# A nanobody at the surface of arsenate reductase ArsI2

Target, arsenate reductase ArsI2 from Synechocystis sp.: MIVIYHNPDCGTSRNVLQLIEAAGYLPQVIEYVKEGWTKPQLLGLFAAADLTPRSALRTTKSPAAELNLLEETVTDAQILDAMVEYPILVNRPIVCTPKGVRLCRPSEVVLDLLDHWPSGPFAKEDGELIIDERGNRVYT

Starting binder, a nanobody: QLQLVESGGGLVQAGGSLRLSCTASGSDVPMGWFRQGPGKEREFVAVIGWSKGSPYYVDSVKGRFTISRDNAKNTLYLQMNSLKSEDTAVYYCAAFPFADSSTVYWGKGTRVTVSS

The site centres on a target helix bearing P40, L43, G44, L45, A47 and A48, followed by a loop containing D50. Target residues are always marked as such, and all others belong to the binder. Numbering runs sequentially along each chain, not by an antibody scheme.

Every structure and outcome here is a computational prediction, not a laboratory result. Each step mutates the running best, initially the starting binder.

## The CDR3 loop

Step 1. F98 rests against target L45, C96 and V101. True or false: F98L makes the nanobody a weaker binder.

Prediction: False; binding barely shifts, and the starting binder stays. The variant cannot be placed reliably, so contacts offer no explanation.

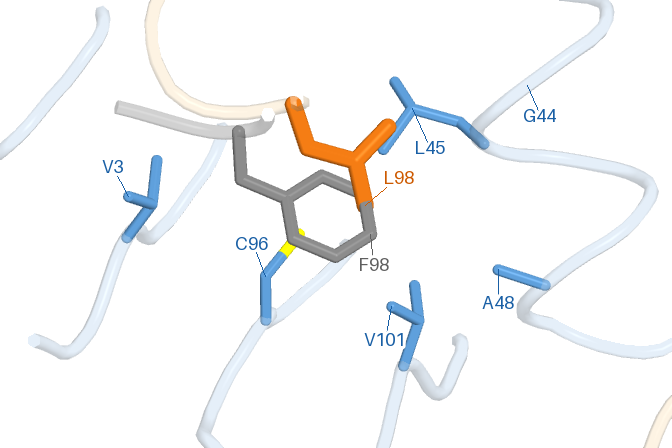
F98L near target L45, C96 and V101, with the old side chain gray, the new one orange and target residues blue. Throughout, dashed lines are the polar contacts of just the one model drawn; the text follows the consensus of the predictions, so the two can differ.

Step 2. F96 lies against target P40 and G44, while A99 touches target M1 and makes a backbone hydrogen bond to target Q28. Is F96Y+A99W likely to strengthen binding?

Prediction: No, it weakens it, and the pair is dropped. No dependable pose emerges, and neither enlarged side chain can be blamed alone.

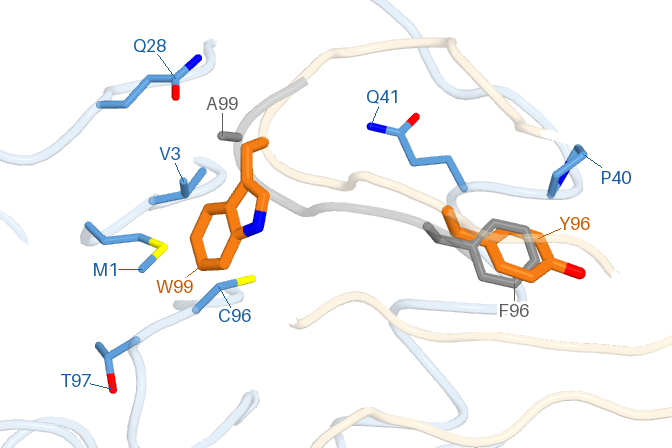
F96Y+A99W with target M1, Q28 and P40.

Step 3. Consider F96 by itself, over target P40 and G44. Does F96W reduce binding?

Prediction: No, it increases it, and this becomes the running best. W96 still covers target G44 and hydrogen bonds to the backbone of target P40, although F98 loses target L45. Glycine leaves room for a broad ring, and the indole NH, a donor phenylalanine lacks, probably helps anchor it.

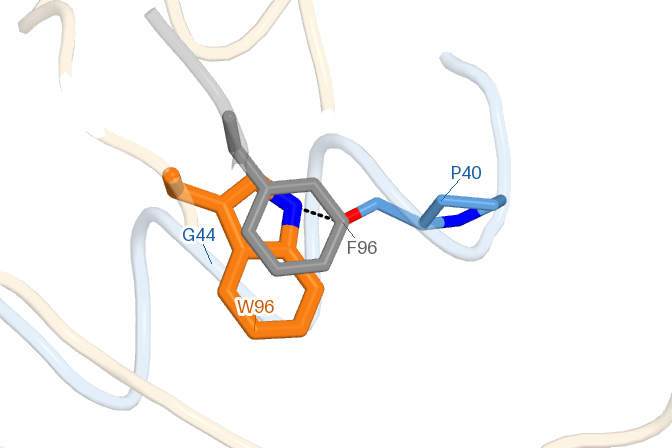
F96W with target P40 and G44.

Step 4. D100 has no lasting contact with the target. If D100V were made, would binding suffer?

Prediction: No, it would hold steady, and D100 stays. Valine finds no consistent partner either. W50 gains target P98 and K99, and S101 gains target V3, without evident benefit.

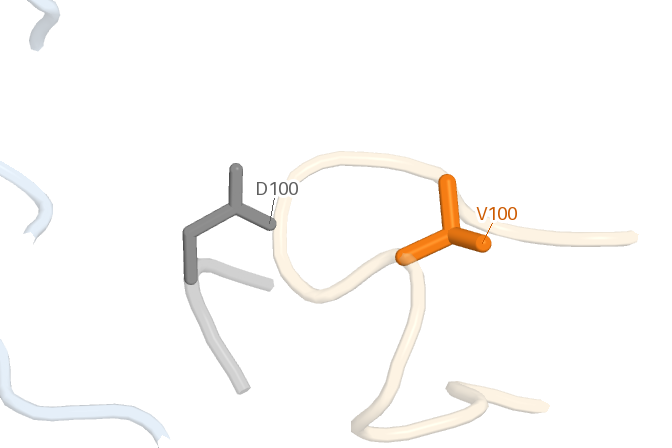
D100V, with the old binder overlaid on the new pose and no target residue close enough to draw.

Step 5. W96 bonds to target P40 and covers target G44, while S101 grazes target Y5, Q41 and L45. Is W96Y+S101L worth synthesizing for tighter binding?

Prediction: Probably not; binding looks unchanged, and neither mutation is kept. In a shifted pose, Y96 retains both contacts and L101 meets target G44 and L45. K52 approaches target R102, and repulsion between them may offset the added packing.

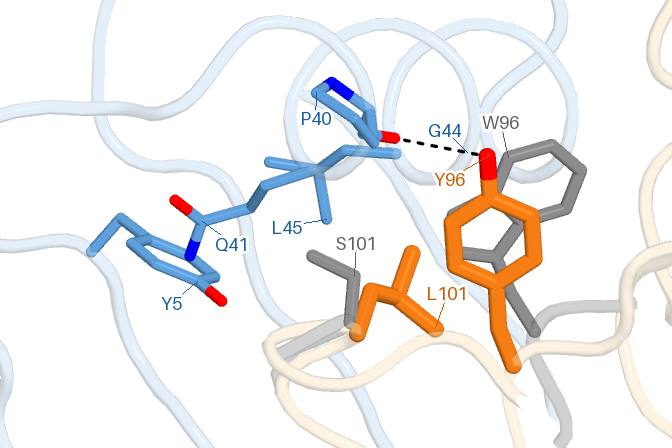
W96Y+S101L with target P40, G44 and L45.

Step 6. A99 now lacks a stable partner, and S101 still skims target Y5, Q41 and L45. What is the binding outcome of A99T+S101Q?

Prediction: No meaningful shift, so the running best stands. The binder moves: T99 brushes target M1, and Q101 hydrogen bonds to target Y5 and touches target I30. The new bond may only repay the cost of taking polar groups out of water.

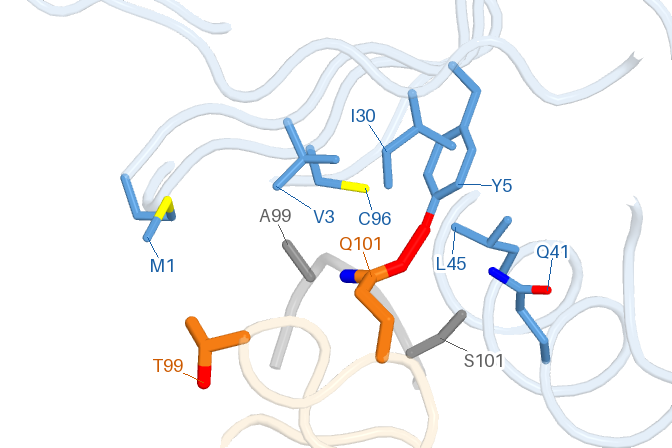
A99T+S101Q with target M1, Y5 and I30.

Step 7. D100 remains unengaged. True or false: D100Y weakens binding.

Prediction: Probably true, and it is set aside. Y100 reaches target M1, V3 and C96, and its backbone bonds to target Y5. The pose changes too, so these contacts may come at the expense of the overall fit.

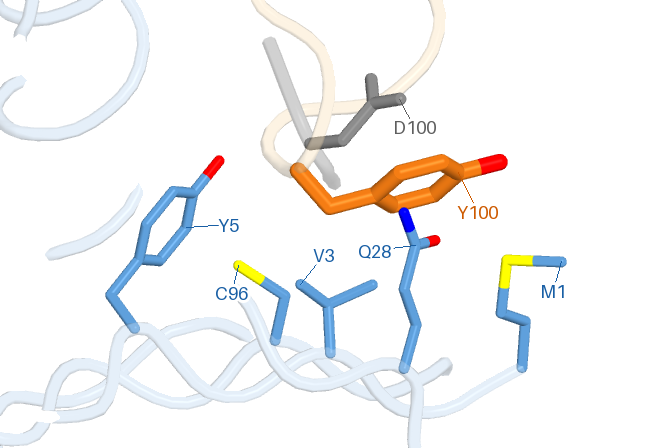
D100Y with target M1, V3, Y5 and C96.

## CDR2 and CDR3 along the helix and loop

Step 8. S54, in CDR2, now only brushes target D50. Is S54H likely to strengthen binding?

Prediction: No, it probably weakens it, and serine stays. In an altered pose, H54 hydrogen bonds to target D50, and both H54 and K52 lean on that aspartate. These apparently favorable contacts do not explain the result.

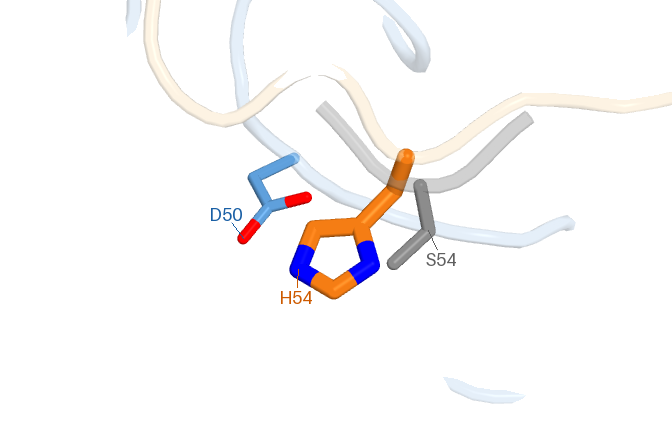
S54H with target D50.

Step 9. S54 is at the fringe of target D50, and F98 no longer holds a steady contact. Does S54I+F98L reduce binding?

Prediction: No, it increases it greatly, and the pair joins the running best. I54 merely grazes target T52, and L98 has no regular partner. But the binder resettles: F44 reaches target A77 and L80, and W50 forms a backbone-to-backbone hydrogen bond with target A47. The gain plausibly comes from this new seating. F98L alone is neutral in the starting binder and S54I is untested alone, so neither gets sole credit.

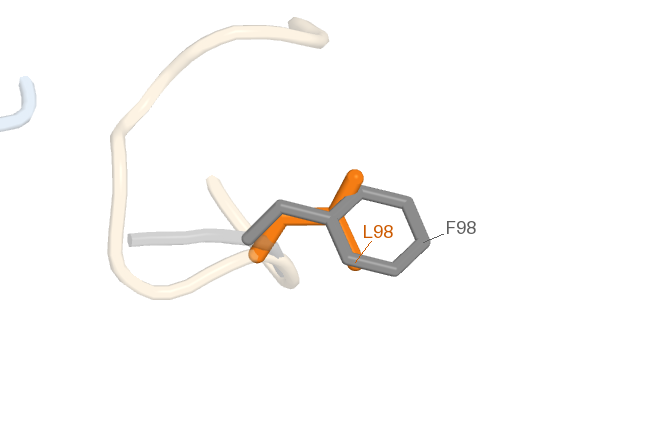
F98L, with no target residue near enough to show.

Step 10. W50 rests on target A48, and its backbone bonds to target A47 and D50. If W50M were made, would binding suffer?

Prediction: No, it would improve slightly, and M50 is carried forward. All those contacts persist. A slimmer, flexible hydrophobic side chain may settle more easily against the target alanine.

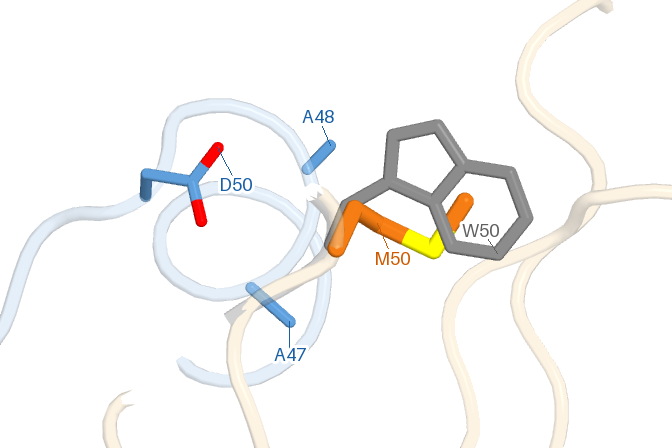
W50M with target A47, A48 and D50.

Step 11. W96 now covers target L43 and G44 while bonding to the backbone of target P40. Is W96N worth synthesizing for tighter binding?

Prediction: No, it binds far worse, and W96 stays. The variant has no trustworthy pose. Asparagine can donate a hydrogen bond, but is probably too small and polar for this patch.

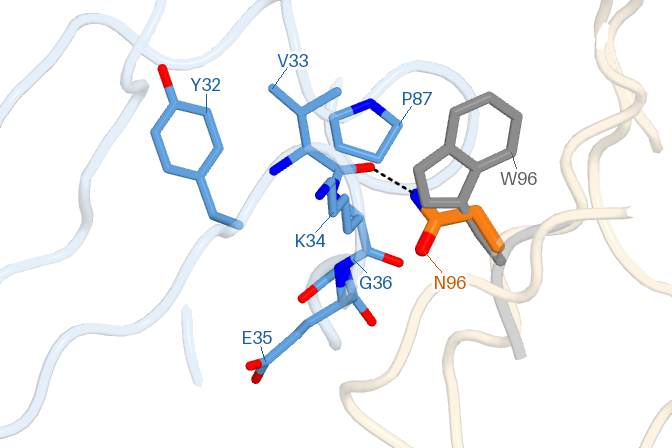
W96N, with the old binder overlaid on the new pose, near target Y32, V33, K34 and E35.

Step 12. G53, in CDR2, lies just within reach of target D50. What is the binding outcome of G53R?

Prediction: No meaningful shift, and glycine stays. Despite its opposite charge, R53 only grazes target D50 and forms no salt bridge. Elsewhere, F44 gains target K39 and V47 loses target A47.

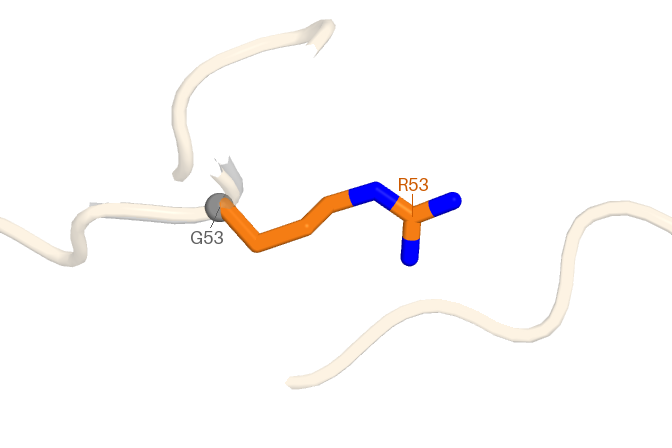
G53R, with no target residue close enough to draw.

Step 13. A99, in CDR3, has no consistent partner. True or false: A99L makes a weaker binder.

Prediction: False; binding barely moves, and the running best stands. L99 meets target M1, C96, T97 and P98, but the pose shifts, V47 leaves target L43 and M50 loses its bond to target D50. Gains at the edge seem to cancel losses at the centre.

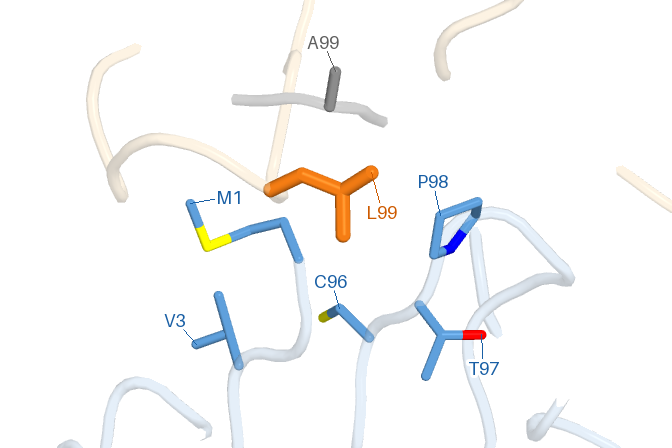
A99L with target M1, C96, T97 and P98.

## The centre of the interface and its margins

Step 14. I48, at the base of CDR2, makes only glancing contact with target A47. Is I48W likely to strengthen binding?

Prediction: No, it weakens it sharply and is discarded. W48 also only skims target A47, while V47 loses target L43 and A47, and Y56 loses target D76. The bulky ring probably disturbs how its neighbours sit.

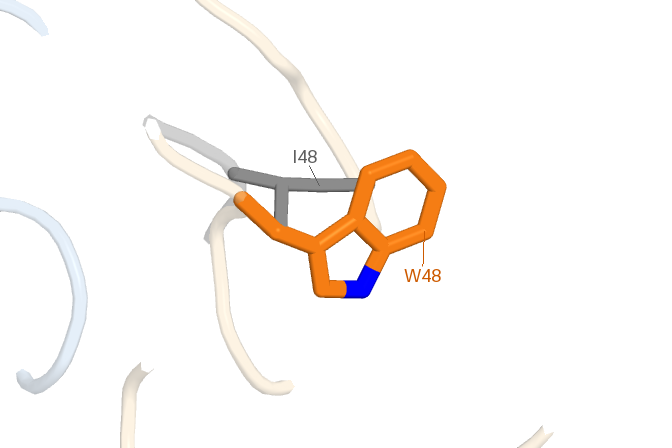
I48W, with no target residue near enough to show.

Step 15. Return to G53, at the edge of target D50. Does G53K reduce binding?

Prediction: No, binding holds, and the running best is unchanged. Like arginine, lysine hardly reaches target D50, and V47 again loses target A47. This position seems poorly placed for charge pairing.

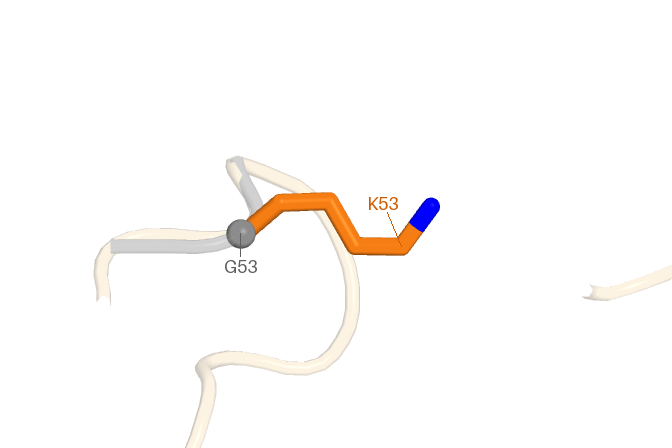
G53K, with no target residue within drawing range.

Step 16. G53 skims target D50, and A99 is unengaged. If G53R+A99L were made, would binding suffer?

Prediction: No, it would hold steady, and neither is kept. R53 stays marginal, while L99 meets target C96, T97 and P98. V47 loses target L43, and the hydrogen bonds from S51 to target D50 and from D59 to target T75 disappear, suggesting another even trade.

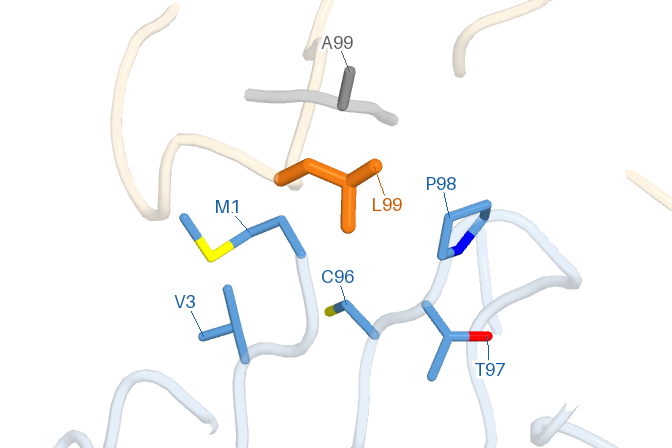
A99L with target M1, C96, T97 and P98.

Step 17. W96 spans target L43 and G44 and bonds to target P40. Is W96Y alone worth synthesizing for tighter binding?

Prediction: No, it binds far worse, and W96 remains. Y96 touches target P40 and G44 without the hydrogen bond, V47 loses target L43 and A47, and K52 stops leaning on target D50. In step 5, alongside S101L in an earlier design, tyrosine keeps the bond and is tolerated, so its fit probably depends on its surroundings.

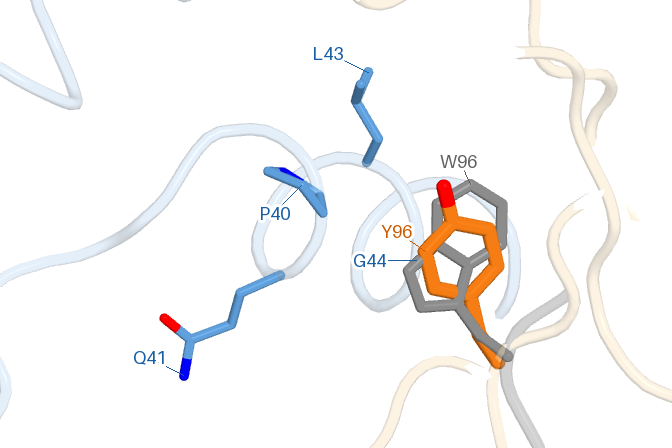
W96Y with target P40, Q41, L43 and G44.

Step 18. K52 lies against target D50 and bonds to it through the binder's backbone. What is the binding outcome of K52G?

Prediction: A reduction, so lysine stays. G52 has no lasting contact, the pose shifts, M50 loses its bonds to target A47 and D50, and V47 leaves target L43. Glycine removes packing and probably loosens the loop that presents these backbone groups.

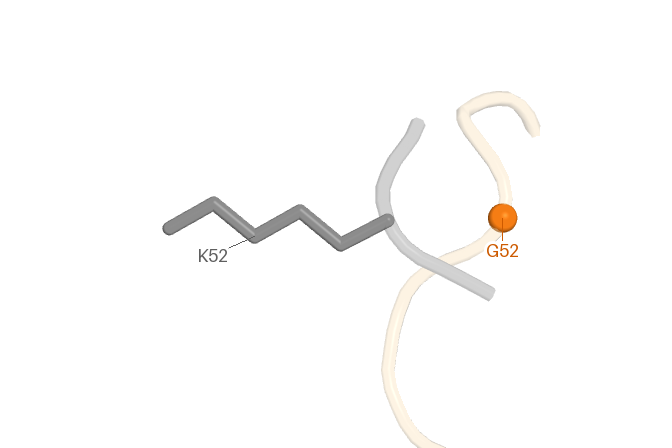
K52G, with the old binder overlaid on the new pose and no target residue close enough to draw.

Step 19. V47, just before CDR2, sits against target L43 and A47. True or false: V47W makes a weaker binder.

Prediction: True, much weaker, and valine stays. W47 keeps both partners and adds target F46 and L51, while G53 and I54 gain contacts with target D50. The contacts do not account for the loss, though the ring may be too large for a close fit against the helix.

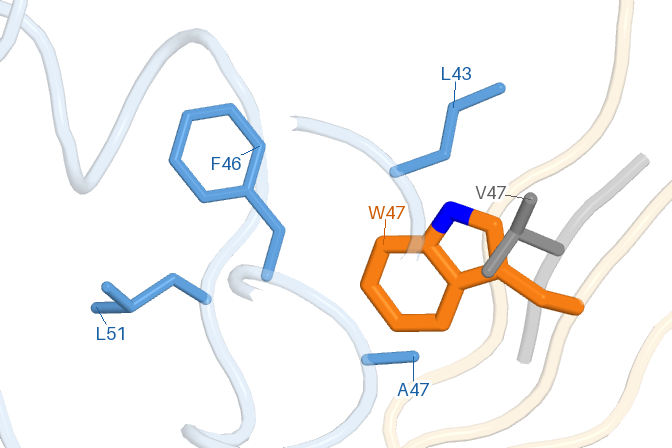
V47W with target L43, F46, A47 and L51.

## The whole interface

The best design carries W50M+S54I+F96W+F98L: QLQLVESGGGLVQAGGSLRLSCTASGSDVPMGWFRQGPGKEREFVAVIGMSKGIPYYVDSVKGRFTISRDNAKNTLYLQMNSLKSEDTAVYYCAAWPLADSSTVYWGKGTRVTVSS

It is predicted to bind far better than the starting binder, and its interface is modelled with moderate confidence.

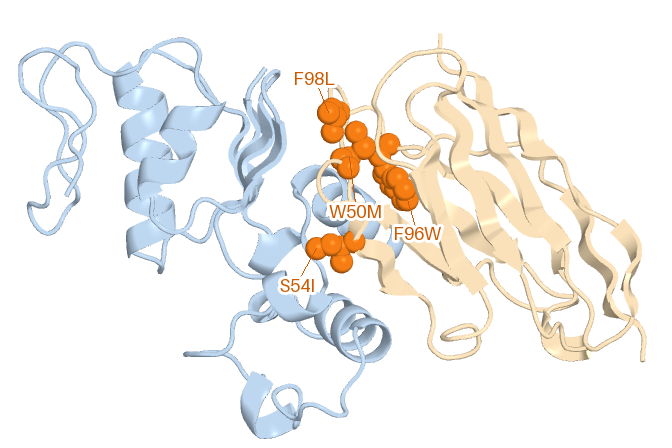
The final complex, with the target pale blue, the binder pale orange and side chains that differ from the start as orange spheres.

What, then, does this target want? The predictions favor a close, nonpolar fit along its helix. Tryptophan at binder position 96 covers target L43 and G44 and donates a hydrogen bond to target P40. A compact V47 meets target L43 and A47, with the aromatic F44 and Y56 also surrounding that leucine.

In CDR2, the predictions favor a loop whose backbone at positions 50 to 52 engages target A47 and D50, with methionine slightly preferred to tryptophan at 50 and lysine preferred to glycine at 52. I54 and L98 are favored as a pair, apparently for how they seat the binder.

They argue against tryptophan at 47 or 48, glycine at 52 and smaller replacements for W96, and probably against histidine at 54 and tyrosine at 100. Positive charge at 53 and extra contacts from 99 or 101 bring no predicted gain.